A tyrosine sits in the middle of this binding site, on a strand of a bacterial integron gene cassette protein, with a methionine and a valine nearby. The starting design, an 83-residue minibinder, lays its first helix over these side chains and pairs its fifth strand with the target's backbone. Nothing here has been tested at the bench: the structures and the effects on binding are all computed.

The target: MPIIDESNLLSAEEKETYGKLLKIHGHKHEHFLLEIYEDQGSMDMNDLSYVVIINTKATHIKHQKTKTYRSRAGSGSWLAEFEKDLKNGFFNRT

The starting design: DVNGLSAEDKLFAFRRAHELNYLPLGETRTRTHDGRRFTVTRNQDGTLAVEFISRDRRGRPYRVVIREIAKYVFRLVEIRLLN

In silico complex, binder last:
């Protein structure tokens, strides 16, 4: 449930997909903390363009399992890696 | 010349433009980040002008114009040394 995204870096679509992934894989929102913050941005080789890079830090609060995913803002690519970790049991109790 | 800005200063400008990308047309905001005072103005053509003092040894005032060309992707349009 708690999504900490003070700079509004996640899209509504990404937030919705995150919630669906938790439900599909048998997890509750209140057991996860999601924190989004900007990483150092990336410029191209000629310093003419800048792409916003974000870090999405997911923590299962009770199990104290934390994983940070780095992605381009708006791409949603971190969701595939997060689902992989859900399926593989990364966030399960040790 | 416009090629006088370091990558660090260009990155500073890009980040400040992103942070204030909500500014309405014609609006200006003055802020400080890491001890660096800067302004961002939303130009009438939709670009963002960032004005600040460079961190090279000369500390010169620059205006950098930036355009969001796609969501979360920004392009430098102009660099101008202010007199």
């Amino acid at each position: 449930m708690p999504i900490i995204d003070e700079s509004n870096l996640l899209s509504a679509e990404e937030k919705e997909t995150y919630g669906k992934l938790l439900k599909i894989h048998g997890h509750k929102h209140e057991h996860f903390l999601l924190e989004i913050y900007e990483d150092q941005g990336s410029m191209d080789m000629n310093d003419l363009s800048y792409v916003v890079i974000i870090n999405t830090k997911a923590t299962h609060i009770k199990h104290q399992k934390t994983k940070t995913y780095r992605s381009r803002a708006g791409s949603g690519s971190w969701l595939a890696e997060f689902e992989k970790d859900l399926k593989n049991g990364f966030f399960n109790r040790t | 010349d416009v090629n006088g800005l370091s990558a660090e200063d260009k990155l500073f400008a890009f980040r400040r433009a992103h942070e204030l990308n909500y500014l309405p047309l014609g609006e200006t905001r003055t802020r400080t980040h890491d001890g660096r005072r800067f302004t961002v103005t939303r130009n009438q053509d939709g670009t963002l002008a960032v004005e600040f003092i460079s961190r090279d040894r000369r500390g010169r005032p620059y205006r950098v114009v930036i355009r969001e060309i796609a969501k979360y992707v920004f392009r430098l349009v102009e660099i101008r040394l202010l007199n």

Each step edits the parent, meaning the best design so far, and is compared with it.

## Step 1: F14L

Can leucine replace the binder's Phe14, which rests on the target's Met43, Ser49 and Tyr50? F14L underperforms in silico, and the variant has no reliable modelled position on the target. Leucine is still hydrophobic, but it probably covers less of this patch than a flat ring does.

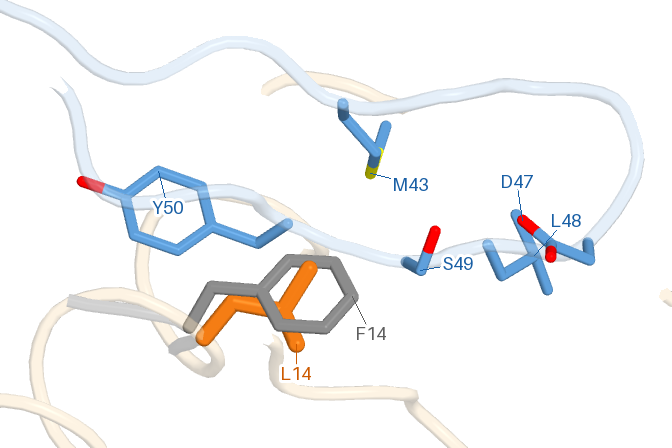
F14L near the target's Met43, Leu48, Ser49 and Tyr50, with the old side chain gray, the new one orange and target residues blue. Here and below, any dashes link polar atoms that lie close in one sampled model; the text goes by what most predictions agree on, which may be fewer bonds.

## Step 2: V73I

On the binder's strand, Val73 touches the target's Val51, so what does the extra carbon of V73I do? The prediction is about level, and the parent stays. Isoleucine keeps the contact, and a new hydrogen bond from the binder's His18 to the target's Glu38 brings no clear advantage.

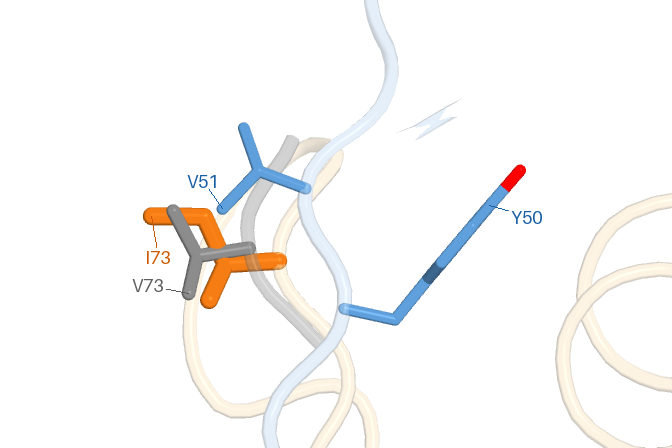
V73I beside the target's Tyr50 and Val51.

## Step 3: Y72L and R75L

The binder's Tyr72 shares a backbone hydrogen bond with the target's Val52 and lies against Val52, Ala73 and Gly74, while its Arg75 grazes the target's Leu48 and Ser49. What if both become leucine? The result is a predicted loss. No dependable complex emerges, and this step cannot separate the two edits.

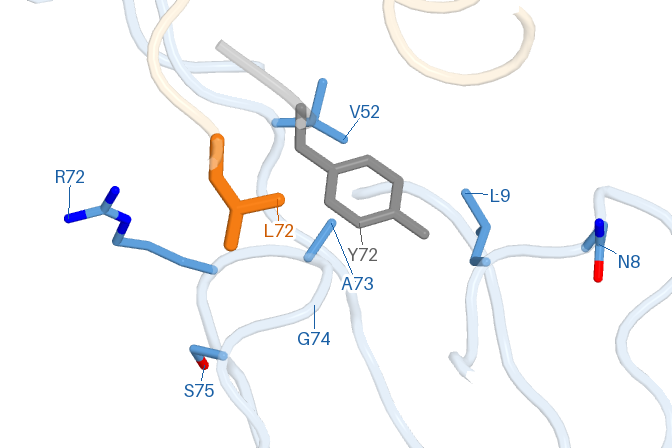
Y72L among the target's Asn8, Leu9, Val52, Ala73 and Gly74.

## Step 4: R15E and F74G

The binder's Arg15 leans on the target's Gln40 and Tyr50, and its Phe74 on Tyr50 and Val52. How do R15E and F74G fare together? They underperform in silico, leaving the placement uncertain. Reversing a charge could be responsible, as could trading a ring for glycine, which tends to loosen strands.

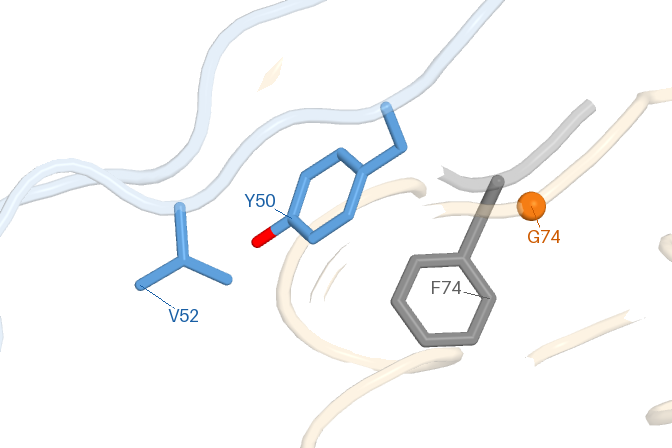
F74G next to the target's Tyr50 and Val52.

## Step 5: V73M

Does a long, flexible methionine meet the target's Val51 differently from the binder's Val73? V73M is roughly neutral in silico and is not kept. Methionine touches the same residue, suggesting that extra hydrophobic bulk has little more to reach here.

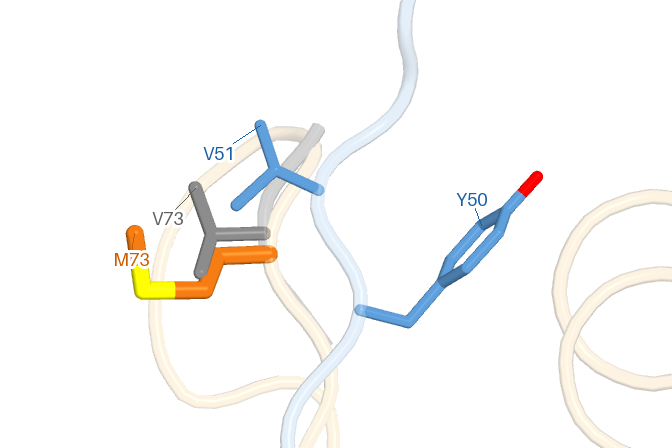
V73M alongside the target's Tyr50 and Val51.

## Step 6: R15L

What happens when the binder's Arg15, lying against the target's Gln40 and Tyr50, becomes leucine? R15L gives a predicted loss, with no trustworthy docking arrangement. Hydrophobic character alone seems insufficient, so arginine's reach, charge or hydrogen bonding probably matters.

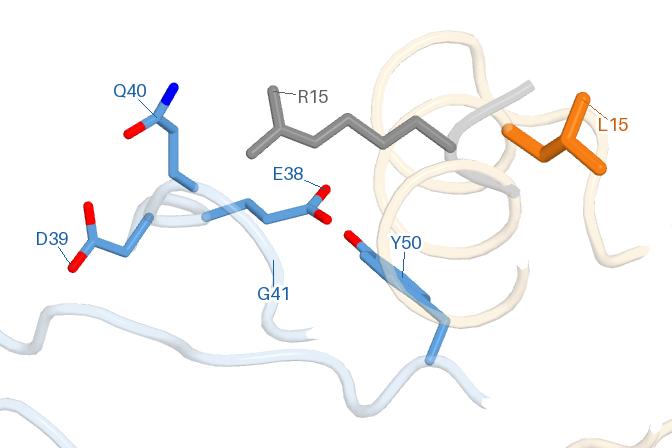
R15L laid onto the parent's pose, near the target's Glu38, Gln40 and Tyr50.

## Step 7: L76A

The binder's Leu76 meets the target's Leu48 through both packing and a backbone hydrogen bond. What does trimming it to alanine do? L76A about matches the parent in silico and is set aside.

The binder shifts, and its Ala76 only brushes Leu48. Its Leu11 and Phe14 lose some packing, but its Val2 reaches the target's Leu48, and its Lys10 gains a salt bridge to the target's Asp44 and a hydrogen bond with Tyr50. These changes may cancel out.

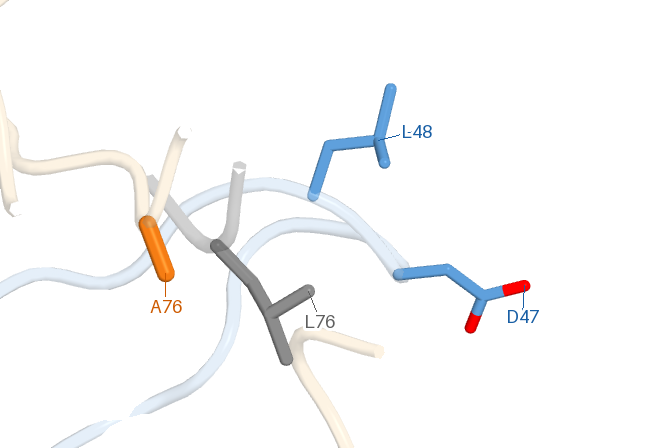
L76A by the target's Asp47 and Leu48.

## Step 8: A7Y, R15Y and F74T

The binder's Ala7 skims the target's Met43, while its Arg15 and Phe74 both touch the target's Tyr50. How do tyrosines at 7 and 15 and a threonine at 74 compare? The trio underperforms in silico and cannot be placed with confidence. Losing Arg15 is a plausible cause, given step 6, but any of the three could contribute.

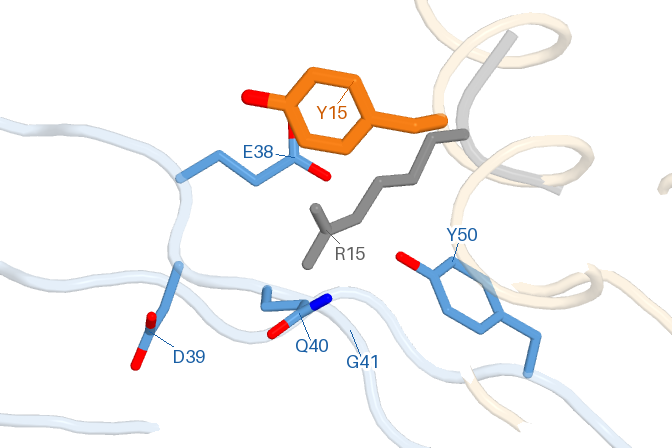
R15Y with the target's Glu38, Gln40 and Tyr50.

## Step 9: K10L and R75T

The binder's Lys10 rests on the target's Met43, and its Arg75 hardly reaches the target's Leu48 and Ser49. What comes of K10L with R75T? It is a predicted gain, and both edits carry forward.

Leu10 stays on Met43, while Thr75 remains peripheral. The binder's Val2 now meets the target's Leu48, and its Arg15 and His18 hydrogen-bond to the target's Gln40 and Glu38, respectively. Uncharged leucine may suit the greasy methionine, and threonine favors strands, but neither edit can claim the credit alone.

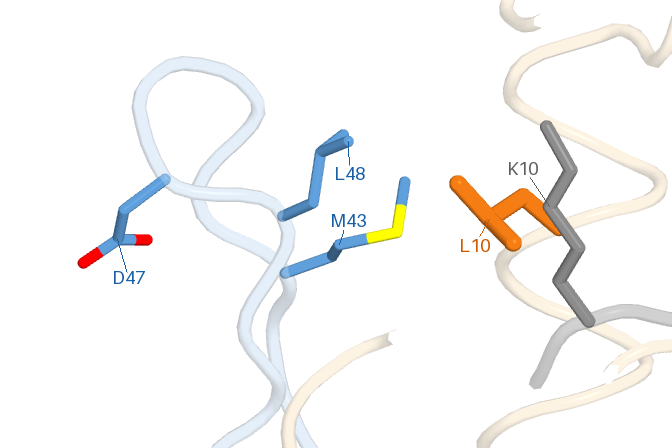
K10L near the target's Met43, Asp47 and Leu48.

## Step 10: H18Y and Y72E

The binder's His18 hydrogen-bonds to the target's Glu38 and touches Tyr50 and Val52. Its Tyr72 lies on the target's Leu9, Val52 and Ala73 and bonds to the Asn8 backbone. How do H18Y and Y72E do? They bring a large predicted loss and no convincing complex. A disrupted Glu38 bond or a charge among hydrophobic neighbors could explain it.

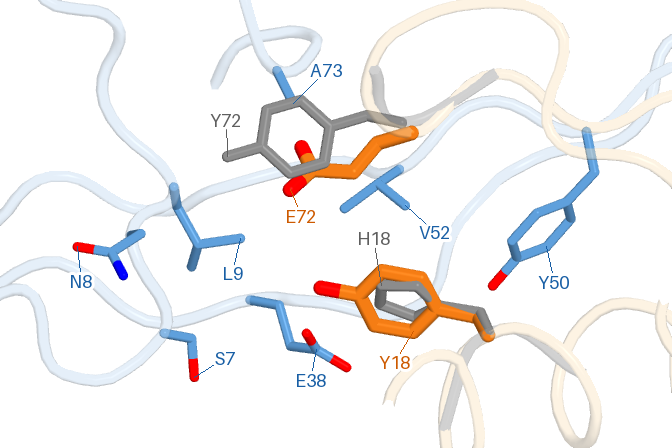
Y72E and H18Y overlaid on the parent's pose, with the target's Leu9, Glu38, Tyr50 and Val52.

## Step 11: F14L on the current parent

With the binder's Phe14 now covering the target's Leu48 as well as Met43, Ser49 and Tyr50, how does F14L fare? It underperforms badly in silico, again without a reliable placement. The same direction in two backgrounds suggests that this patch needs the broad ring.

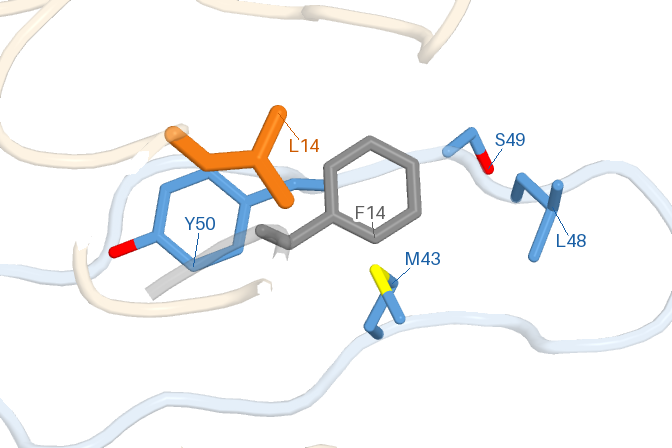
F14L among the target's Met43, Leu48, Ser49 and Tyr50.

## Step 12: F14L, R15V and Y72F

What if F14L comes with R15V and Y72F? Besides Phe14's packing, these edits involve Arg15's hydrogen bonds to the target's Gln40 and Gly41 backbone, and Tyr72's to the Asn8 backbone. The predicted loss is large, and the binding geometry is unresolved. Earlier single edits make positions 14 and 15 the likely culprits, while the effect of Y72F is unknown.

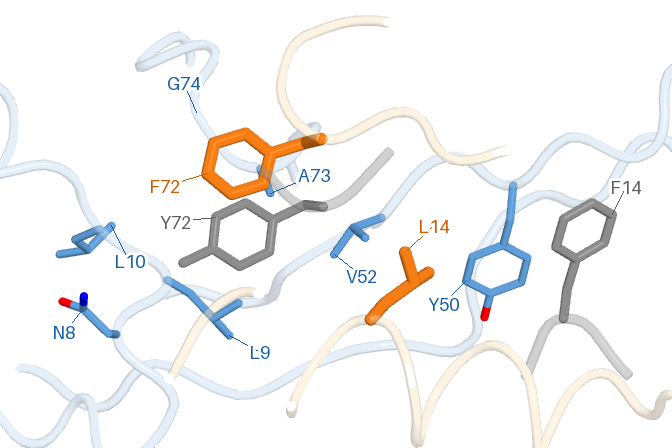
Y72F and F14L with the target's Asn8, Leu9, Tyr50 and Val52.

## Step 13: Y72L

What does leucine alone do in place of the binder's Tyr72, which contacts the target's Asn8, Leu9, Val52 and Ala73? Y72L outperforms the parent in silico and is kept.

Leucine retains the backbone bond to Val52 and the packing on Val52 and Ala73, but gives up Asn8 and Leu9, so the contacts do not explain the gain. The loss in step 3 may therefore reflect R75L or the different parent.

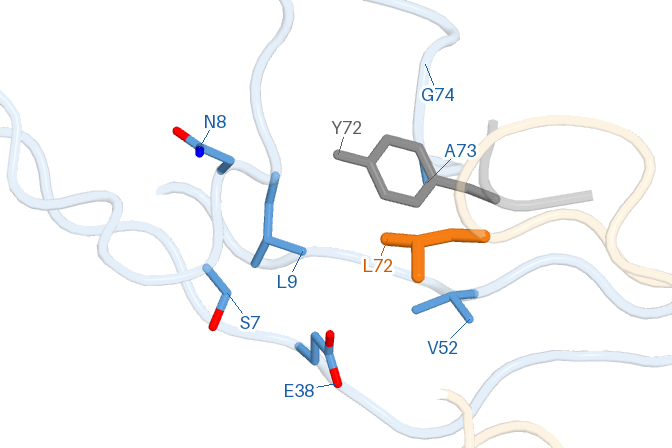
Y72L beside the target's Asn8, Leu9, Val52 and Ala73.

## Step 14: H18M

Can methionine stand in for the binder's His18, which bonds to the target's Glu38 and rests on Tyr50 and Val52? H18M produces a steep predicted loss, with no credible fit to the target. Methionine cannot donate a side-chain hydrogen bond, which probably deprives Glu38 of a partner.

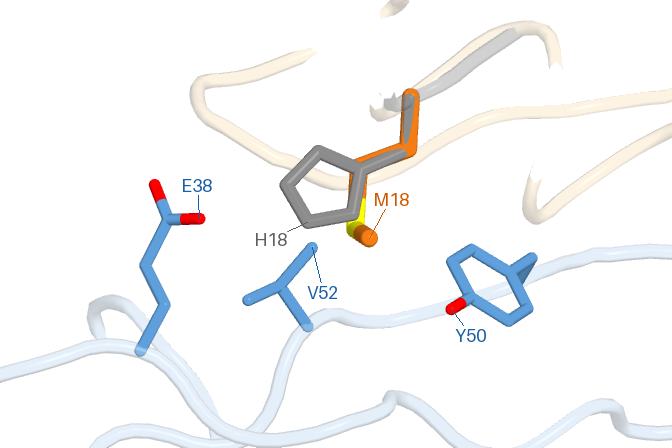
H18M placed on the parent's pose, by the target's Glu38, Tyr50 and Val52.

## Step 15: L10M, H18N and L76F

The binder's Leu10, His18 and Leu76 contact the target's Met43, Glu38 and Leu48, respectively. What follows from L10M, H18N and L76F together? The variant underperforms heavily in silico, and its position is uncertain. Asparagine can donate hydrogen bonds but may be too short to reach Glu38, though the other edits could also be responsible.

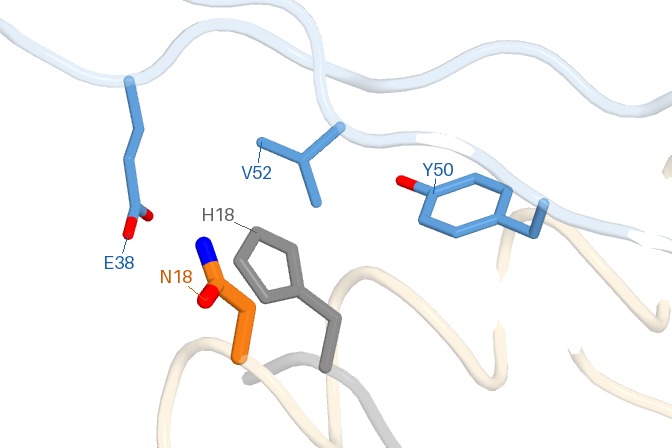
H18N superimposed on the parent's pose, near the target's Glu38, Tyr50 and Val52.

## Step 16: H18R

And what if the binder's His18, hydrogen-bonded to the target's Glu38, becomes arginine? H18R is a predicted gain and becomes the parent. Arg18 forms a salt bridge with Glu38 and still touches the target's Val52, though no longer Tyr50. A long, positively charged donor probably suits this carboxylate better than histidine, which is often neutral.

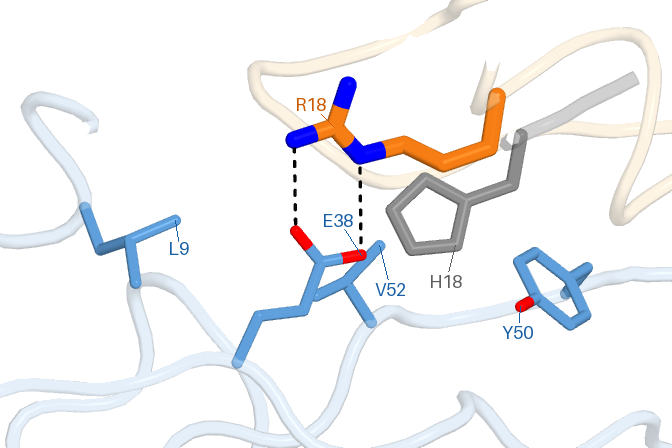
H18R with the target's Leu9, Glu38, Tyr50 and Val52.

## Step 17: L11F, T75R and L76A

The binder's Leu11 sits on the target's Met43 and Tyr50, while its Thr75 and Leu76 both bond to the backbone of the target's Leu48. How do L11F, T75R and L76A combine? They outperform the parent in silico, and all three carry forward.

Phe11 extends the packing to the target's Gln40, Ala76 keeps its backbone bond, and Arg75 makes only glancing contact. The binder's Leu10 reaches the target's Met45, and its Arg15 trades bonds to Gln40 and Gly41 for a Glu38 salt bridge and a Tyr50 hydrogen bond. The larger ring may help seat the helix, but no variant tests it alone.

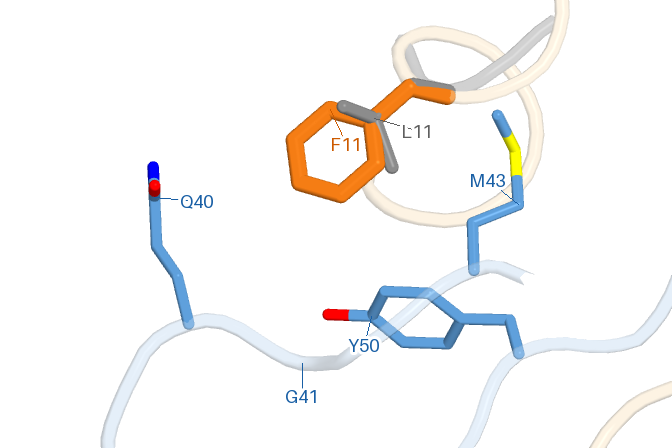
L11F among the target's Gln40, Gly41, Met43 and Tyr50.

## Step 18: R75F

The binder's Arg75 only skirts the target's Asp47, Leu48 and Ser49, so what would phenylalanine do there? R75F causes a large predicted loss and leaves no dependable complex. Such light contacts do not explain this. A bulky hydrophobic group may be unwelcome near Asp47, which would also fit R75L in step 3.

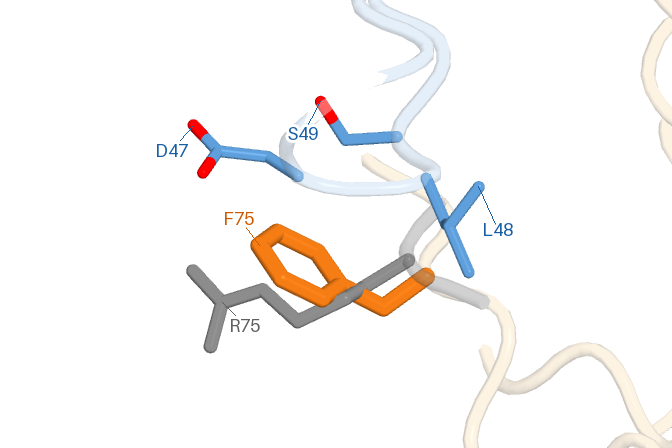
R75F next to the target's Asp47, Leu48 and Ser49.

## What the target wants

The best design comes from step 17 and far outperforms the start in silico. It carries K10L, L11F, H18R, Y72L and L76A, with position 75 back at arginine.

Its sequence: DVNGLSAEDLFFAFRRARELNYLPLGETRTRTHDGRRFTVTRNQDGTLAVEFISRDRRGRPYRVVIREIAKLVFRAVEIRLLN

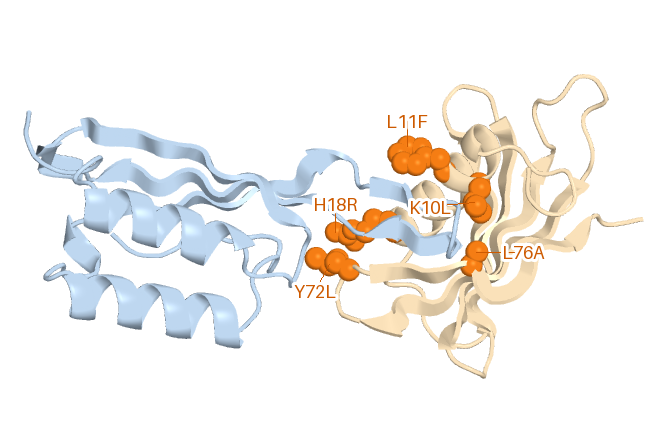
The whole final complex, with the target pale blue, the binder pale orange and side chains that differ from the start as orange spheres.

The predictions favor a helix that covers the target's Met43 and Tyr50 with hydrophobic side chains. Phenylalanine at binder position 14 has the clearest support, while Leu10 and Phe11 each arrive alongside other edits. On the same helix, they favor arginines at 15 and 18, both paired with the target's Glu38.

Along the binder's strand and adjoining loop, they favor backbone hydrogen bonds from positions 72, 74 and 76 to the target's Val52, Tyr50 and Leu48. Leucine suits 72, and phenylalanine at 74 lies against Tyr50, although it is never changed alone. Position 73 tolerates valine, isoleucine or methionine, and 76 can be as small as alanine.

The changes to avoid, according to these predictions, are shrinking the ring at 14 and putting hydrophobic residues in place of the polar ones at 15, 18 or 75.